Student: What is the target, and where does the antibody sit on it?

Tutor: It is a TNase-like domain-containing protein from Brevundimonas. The site is an arginine-rich surface of strands, bordered by loops and a helical stretch.

Student: Here is the target sequence: MSAVVLICATLLMSDGDSGRCVTADGERHRVRLAGIDAGEVAPFTRCRQRPDVWACSPVARSTASAATARARQLASAGARCTITDTDRYRRSVAGCTVRGRDLGAQLVREGLAISETNFGDPYRREENAARRERRGVWR

And here is the starting antibody Fv: VH: QVQLVQSGAEVKKPGASVKVSCKASGYTFLLYFIEWVRQAPRQGLEWMGEIDPNFGKTRLNQKFKDRVTMTRDTSTSTVYMELSSLRSEDTAVYYCARLFTTGDMDYWGQGTLVTVSS VL: DIVMTQTPLSLSVTPGQPASISCRSSQSLVDPDDDIMLYWYLHKPGQPPQLLIYEASNRYSGVPDRFSGSGSGTDFTLKISRVEAEDVGVYYCMQTLTYTVTFGGGTKVEIK

How should I read the effects of its mutations?

Tutor: Both the structures and the outcomes judged from their interfaces are computed, not measured. Each mutant is built on the current lead and compared with it. Numbering runs sequentially along each chain.

Student: What does heavy-chain Thr102 to Tyr do?

Tutor: It is expected to hurt badly. This CDR-H3 threonine only grazes target Arg20, Arg28 and Arg30, and with tyrosine the antibody cannot be placed reliably. There may be too little room for a ring.

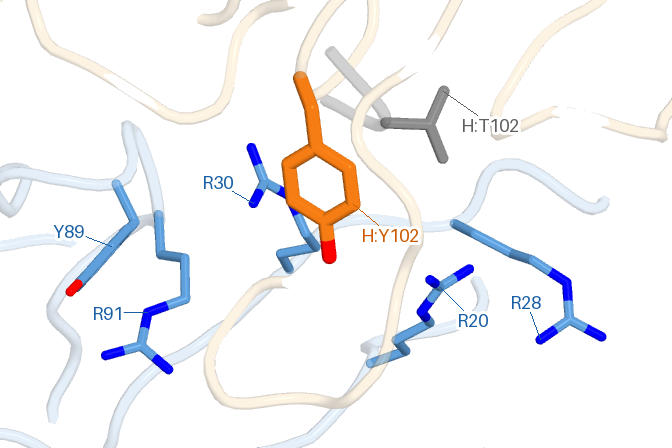
Heavy-chain Thr102 to Tyr overlaid on the lead's pose, with the old side chain gray, the new one orange, and target residues including Arg20, Arg28 and Arg30 blue. Here and below, any dashes link polar atoms that lie close in one sampled model; the discussion ignores those that don't recur across predictions.

Student: And heavy-chain Glu50 to Gln with heavy-chain Phe100 to Tyr?

Tutor: That should also hurt greatly. In the lead, Glu50 in CDR-H2 forms a salt bridge with target Arg90, and Phe100 in CDR-H3 rests against target Glu27. The mutant's binding geometry is uncertain. Losing the charge is a plausible cause, but the two mutations are not separated.

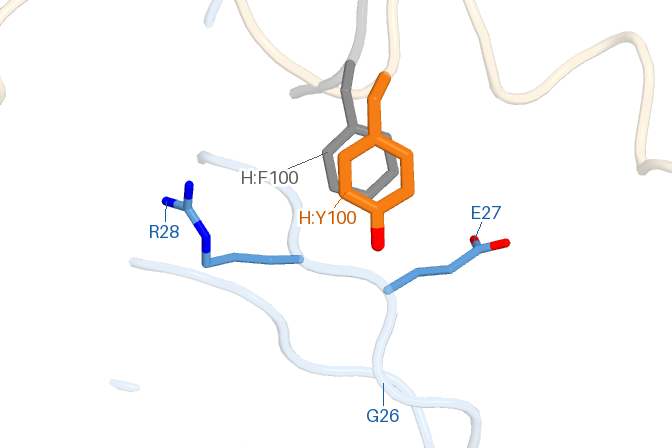
Heavy-chain Phe100 to Tyr, beside target Gly26, Glu27 and Arg28.

Student: What about light-chain Pro32 to Tyr?

Tutor: Little change is expected, so proline stays. The CDR-L1 tyrosine keeps proline's contact with target Tyr89, reaches Arg46 and Arg91, and hydrogen-bonds to Arg30. Losses nearby may offset this: light-chain Asp33 trades its salt bridge with target Arg91 for a hydrogen bond to Ser14, and light-chain Leu97 leaves target Tyr89.

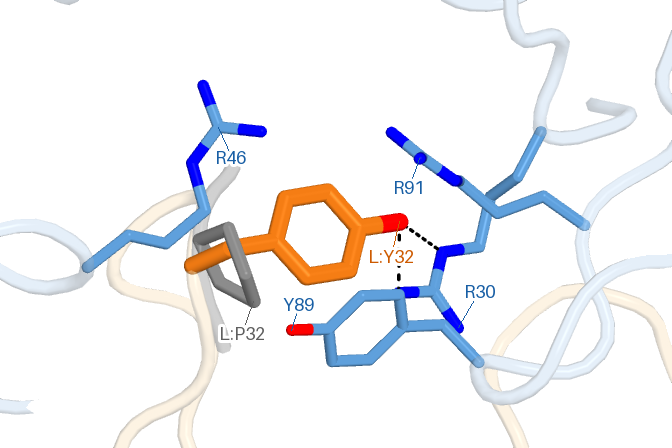
Light-chain Pro32 to Tyr, with target Arg30, Arg46, Tyr89 and Arg91.

Student: How about heavy-chain Gly56 to Asp with light-chain Tyr99 to Glu?

Tutor: This pair is expected to help, and the mutant becomes the current lead. Heavy-chain position 56 has no steady target contact either way, while light-chain position 99 keeps its backbone hydrogen bond to target Arg90. Some polar contacts elsewhere disappear, so the contacts do not explain the gain. Extra negative charge may suit this arginine-rich site.

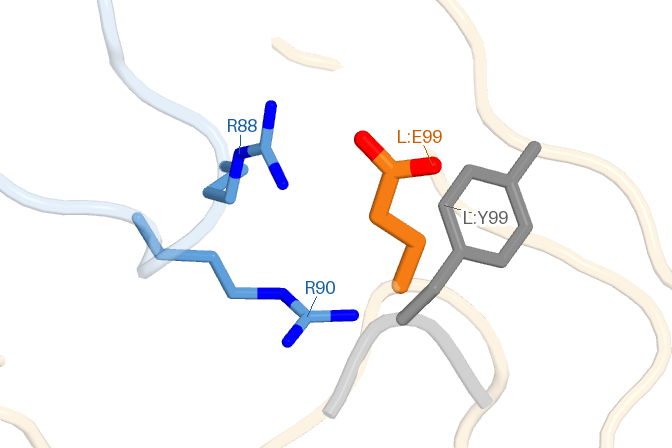
Light-chain Tyr99 to Glu, near target Arg88 and Arg90.

Student: And heavy-chain Asp104 to Glu with light-chain Thr98 to Tyr?

Tutor: They should help, and both join the current lead. Neither acid at 104 steadily touches the target, and position 98 keeps its backbone hydrogen bond to target Arg90. The benefit may be indirect: heavy-chain Glu50 and Arg59 settle against that arginine, and Arg59 regains a hydrogen bond to the target's Arg88 backbone.

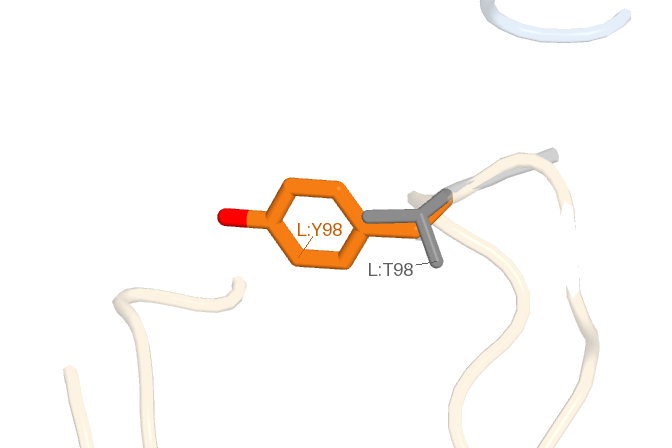
Light-chain Thr98 to Tyr, with no target residue close enough to draw.

Student: What happens with heavy-chain Phe33 to Gly and Phe55 to Thr?

Tutor: Expect them to hurt. Phe33 lies against target Thr86 and Arg90, and Phe55 covers target Ile83 through Asp85. Glycine loses those contacts, and threonine only brushes Thr84 and Asp85. Lost aromatic packing is the likely cost, though either ring could account for it.

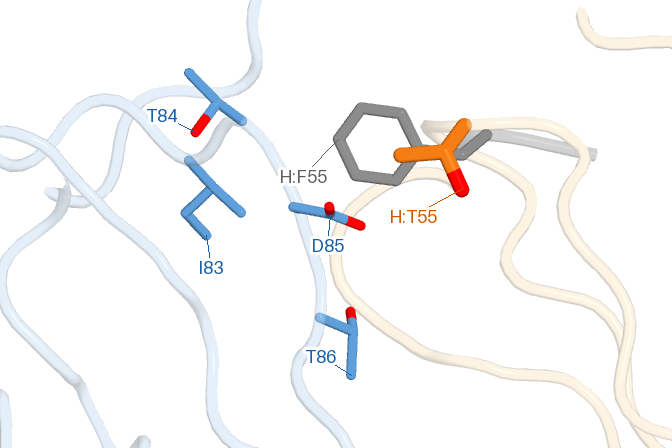
Heavy-chain Phe55 to Thr, beside target Ile83 through Thr86.

Student: And heavy-chain Glu50 to Gln with heavy-chain Lys57 to Phe?

Tutor: They are expected to hurt severely. They remove the charges that pair with target Arg90 and Asp85, respectively, and no dependable complex emerges. Gln50 again accompanies a large drop, though again with a second mutation.

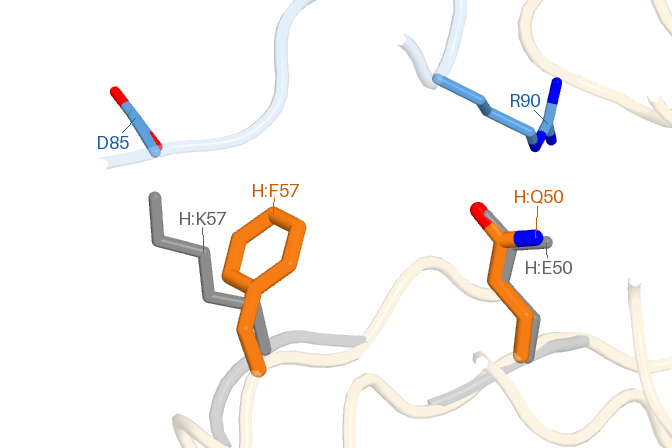
Heavy-chain Glu50 to Gln and Lys57 to Phe overlaid on the lead's pose, with target Asp85 and Arg90.

Student: What does heavy-chain Phe100 to Pro do?

Tutor: It is expected to help, and is carried into the current lead. Proline gives up the ring's contact with target Glu27, but neighbouring heavy-chain Thr101 now nestles against target Arg30 and hydrogen-bonds to its backbone. Because proline restricts the backbone, it may hold CDR-H3 in a shape that fits this strand.

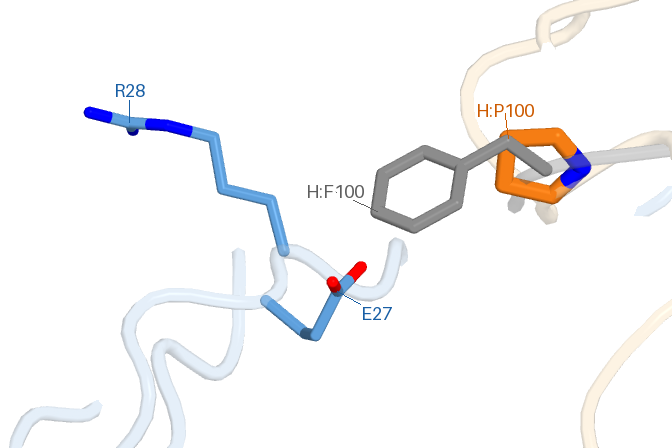
Heavy-chain Phe100 to Pro, near target Glu27 and Arg28.

Student: And light-chain Tyr98 to Gln?

Tutor: That looks neutral, so tyrosine remains. The hydrogen bond to target Arg90 persists, and since it uses the antibody's backbone, the side chain may matter little. Heavy-chain Lys57 gains a hydrogen bond to the target backbone at Thr86, while heavy-chain Arg59 loses its bond at Arg88.

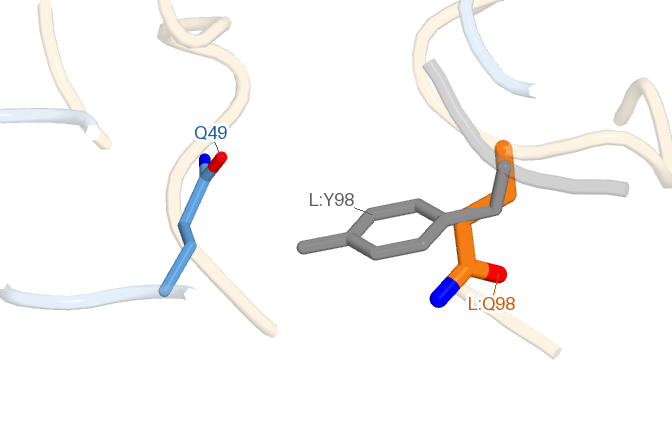
Light-chain Tyr98 to Gln, with target Gln49.

Student: How about heavy-chain Asn54 to Tyr with light-chain Asp35 to Glu?

Tutor: The combination is expected to hurt. Asn54 hardly reaches target Val4 and Ile83, whereas tyrosine presses against both, plus Met1 and Ala3, and hydrogen-bonds to Val4's backbone. Meanwhile, Asp35 bridges target Arg20 and Arg30, but the longer glutamate keeps only Arg20. That loss may outweigh the added packing.

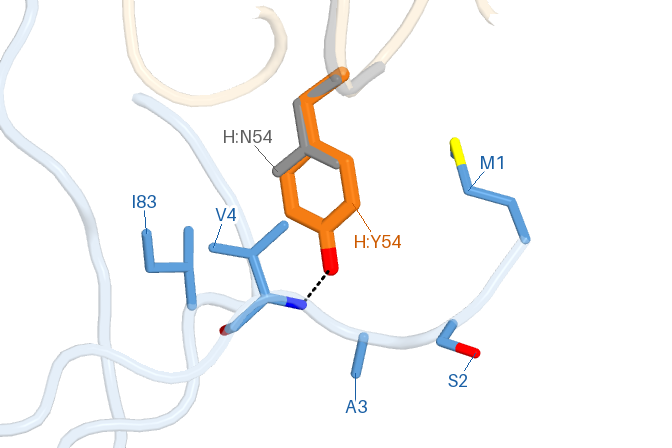
Heavy-chain Asn54 to Tyr, beside target Met1 through Val4 and Ile83.

Student: And heavy-chain Asp52 to Asn with light-chain Asp34 to Gly?

Tutor: No real difference is expected, and the lead stands. Asparagine preserves the hydrogen bond to target Thr86, suggesting that it needs no charge. Glycine loses Asp34's hydrogen bond to target Thr45 and most of its contact with Pro43.

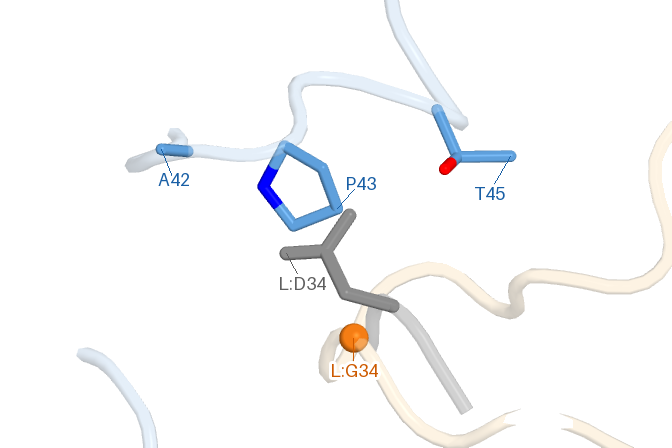
Light-chain Asp34 to Gly, near target Ala42, Pro43 and Thr45.

Student: What about heavy-chain Glu50 to Leu and Phe55 to Glu?

Tutor: These should hurt greatly, and the mutant's placement is unreliable. Leucine cannot form the salt bridge with target Arg90. At 55, a ring spanning target Ile83 through Thr86 gives way to an acid that target Asp85 might repel.

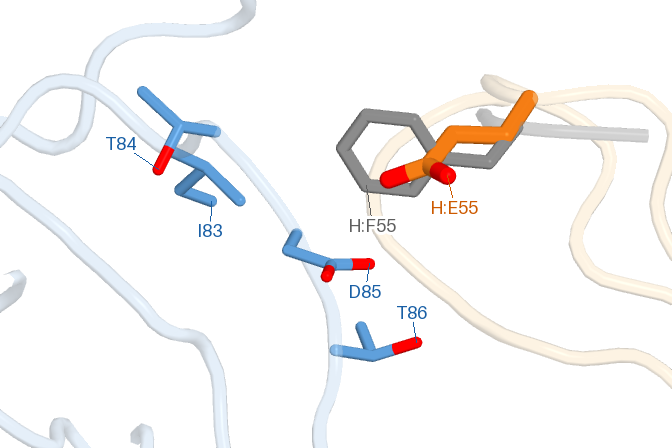
Heavy-chain Phe55 to Glu overlaid on the lead's pose, with target Ile83 through Thr86.

Student: And heavy-chain Leu99 to Asn with light-chain Thr96 to Ala?

Tutor: Expect that to hurt badly, with no trustworthy bound arrangement. In the lead, Leu99 just skims target Arg90, and Thr96 hydrogen-bonds to it through backbone atoms that alanine also has. Those contacts hardly explain the drop; perhaps one or both side chains support the loops around that arginine.

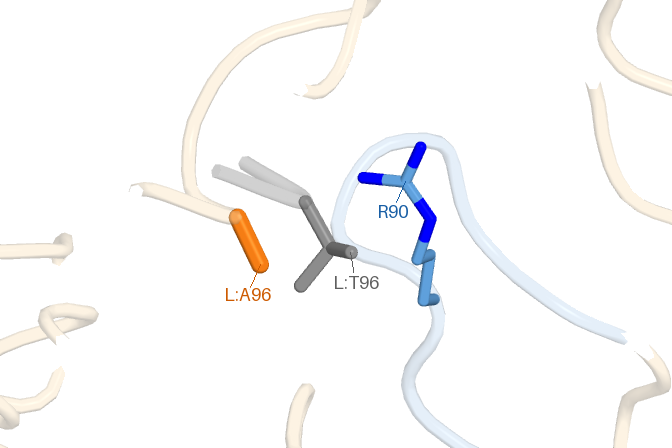
Light-chain Thr96 to Ala, with target Arg90.

Student: What of heavy-chain Asn54 to Ile with light-chain Asp34 to Phe?

Tutor: This mutant's changes are expected to hurt. Isoleucine sits more closely against target Val4 and Ile83, while phenylalanine exchanges target Pro43 and Thr45 for Val41. The cost may lie elsewhere: heavy-chain Leu30 leaves target Val4, and light-chain Asp35 loses its salt bridge with target Arg30.

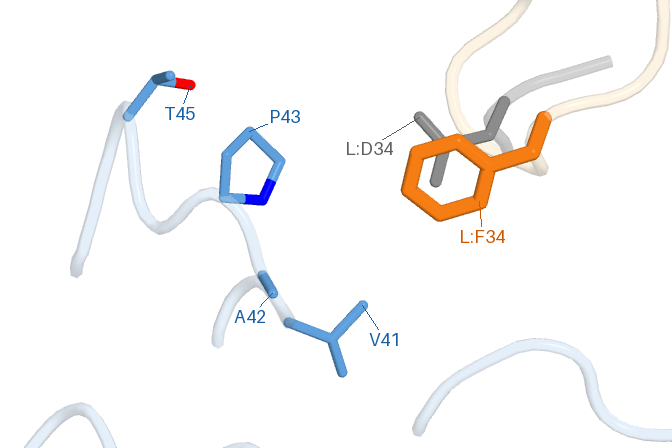
Light-chain Asp34 to Phe, near target Val41, Ala42, Pro43 and Thr45.

Student: And heavy-chain Thr101 to Lys with heavy-chain Thr102 to Asp?

Tutor: They should hurt severely. Asp102 gains salt bridges with target Arg20 and Arg28 and a hydrogen bond to Arg30's backbone. However, both threonines' packing against Arg30 disappears, Lys101 keeps only its own backbone hydrogen bond, and light-chain Asp35 loses that arginine too. Heavy-chain Asp106 also comes near the like charge of target Glu27. A close fit around Arg30 seems worth more than new charge pairs.

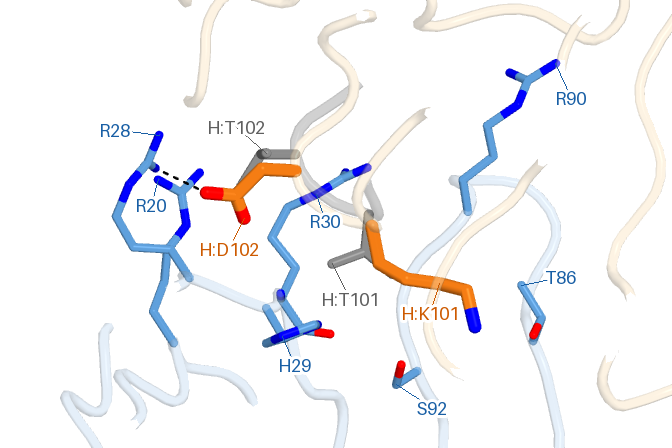
Heavy-chain Thr101 to Lys and Thr102 to Asp, with target residues including Arg20, Arg28 and Arg30.

Student: What does light-chain Asp34 to Gly do alone?

Tutor: It is expected to neither help nor hurt, so aspartate stays. Its contacts with target Pro43 and Thr45 vanish, and light-chain Pro32 leaves target Arg46, which suggests this edge of the site contributes little.

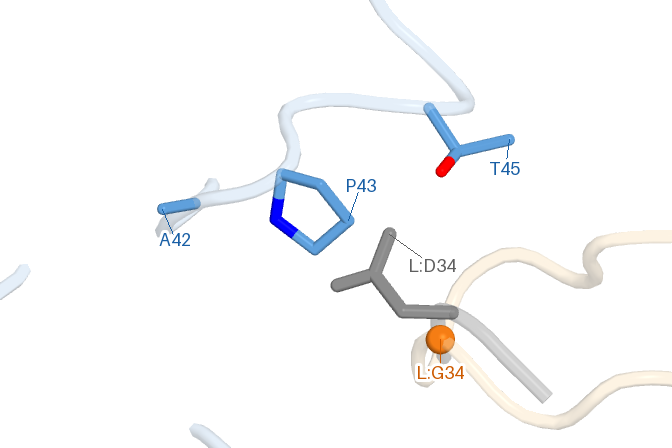
Light-chain Asp34 to Gly, beside target Ala42, Pro43 and Thr45.

Student: Which design comes out best overall?

Tutor: The one carrying heavy-chain Gly56 to Asp, Phe100 to Pro and Asp104 to Glu, with light-chain Thr98 to Tyr and Tyr99 to Glu. It ranks far above the start, with a confidently predicted interface.

Its sequence is: VH: QVQLVQSGAEVKKPGASVKVSCKASGYTFLLYFIEWVRQAPRQGLEWMGEIDPNFDKTRLNQKFKDRVTMTRDTSTSTVYMELSSLRSEDTAVYYCARLPTTGEMDYWGQGTLVTVSS VL: DIVMTQTPLSLSVTPGQPASISCRSSQSLVDPDDDIMLYWYLHKPGQPPQLLIYEASNRYSGVPDRFSGSGSGTDFTLKISRVEAEDVGVYYCMQTLYETVTFGGGTKVEIK

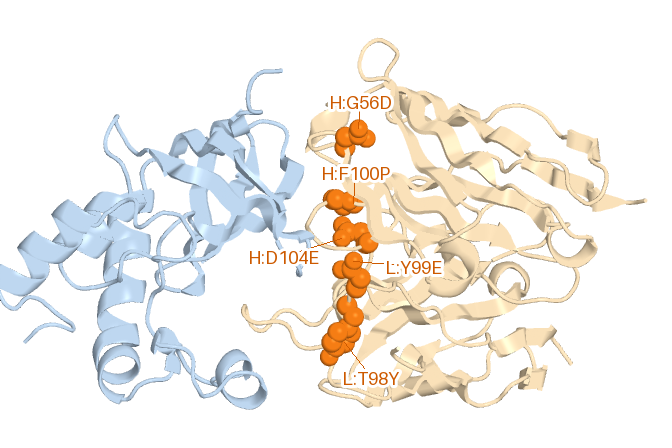
The whole final complex, with the target pale blue, the antibody pale orange, and side chains that differ from the start as orange spheres.

Student: So what does this target want from a binder?

Tutor: The predictions favor well-placed acids and close packing around target Arg90 and Arg30. For Arg90, that means heavy-chain Glu50 and Phe33, plus backbone hydrogen bonds from light-chain positions 96, 98 and 99. For Arg30, it means light-chain Asp31 and Asp35, and compact threonines at heavy-chain 101 and 102, preceded by proline. Along target Ile83 through Thr86, the favored heavy chain offers an aromatic ring at 55, a positive charge at 57 and a hydrogen-bonding group at 52.

Light-chain positions 32, 34 and 98 tolerate some change. The predictions argue against a bulky ring at heavy-chain 102. With the caution that the evidence comes from paired mutations, they also disfavor neutralizing heavy-chain Glu50, removing the rings at heavy-chain 33 and 55, putting large hydrophobic residues at heavy-chain 54, or replacing heavy-chain Leu99 and light-chain Thr96 together. New contacts appear to be a poor trade when they loosen the hold on Arg30.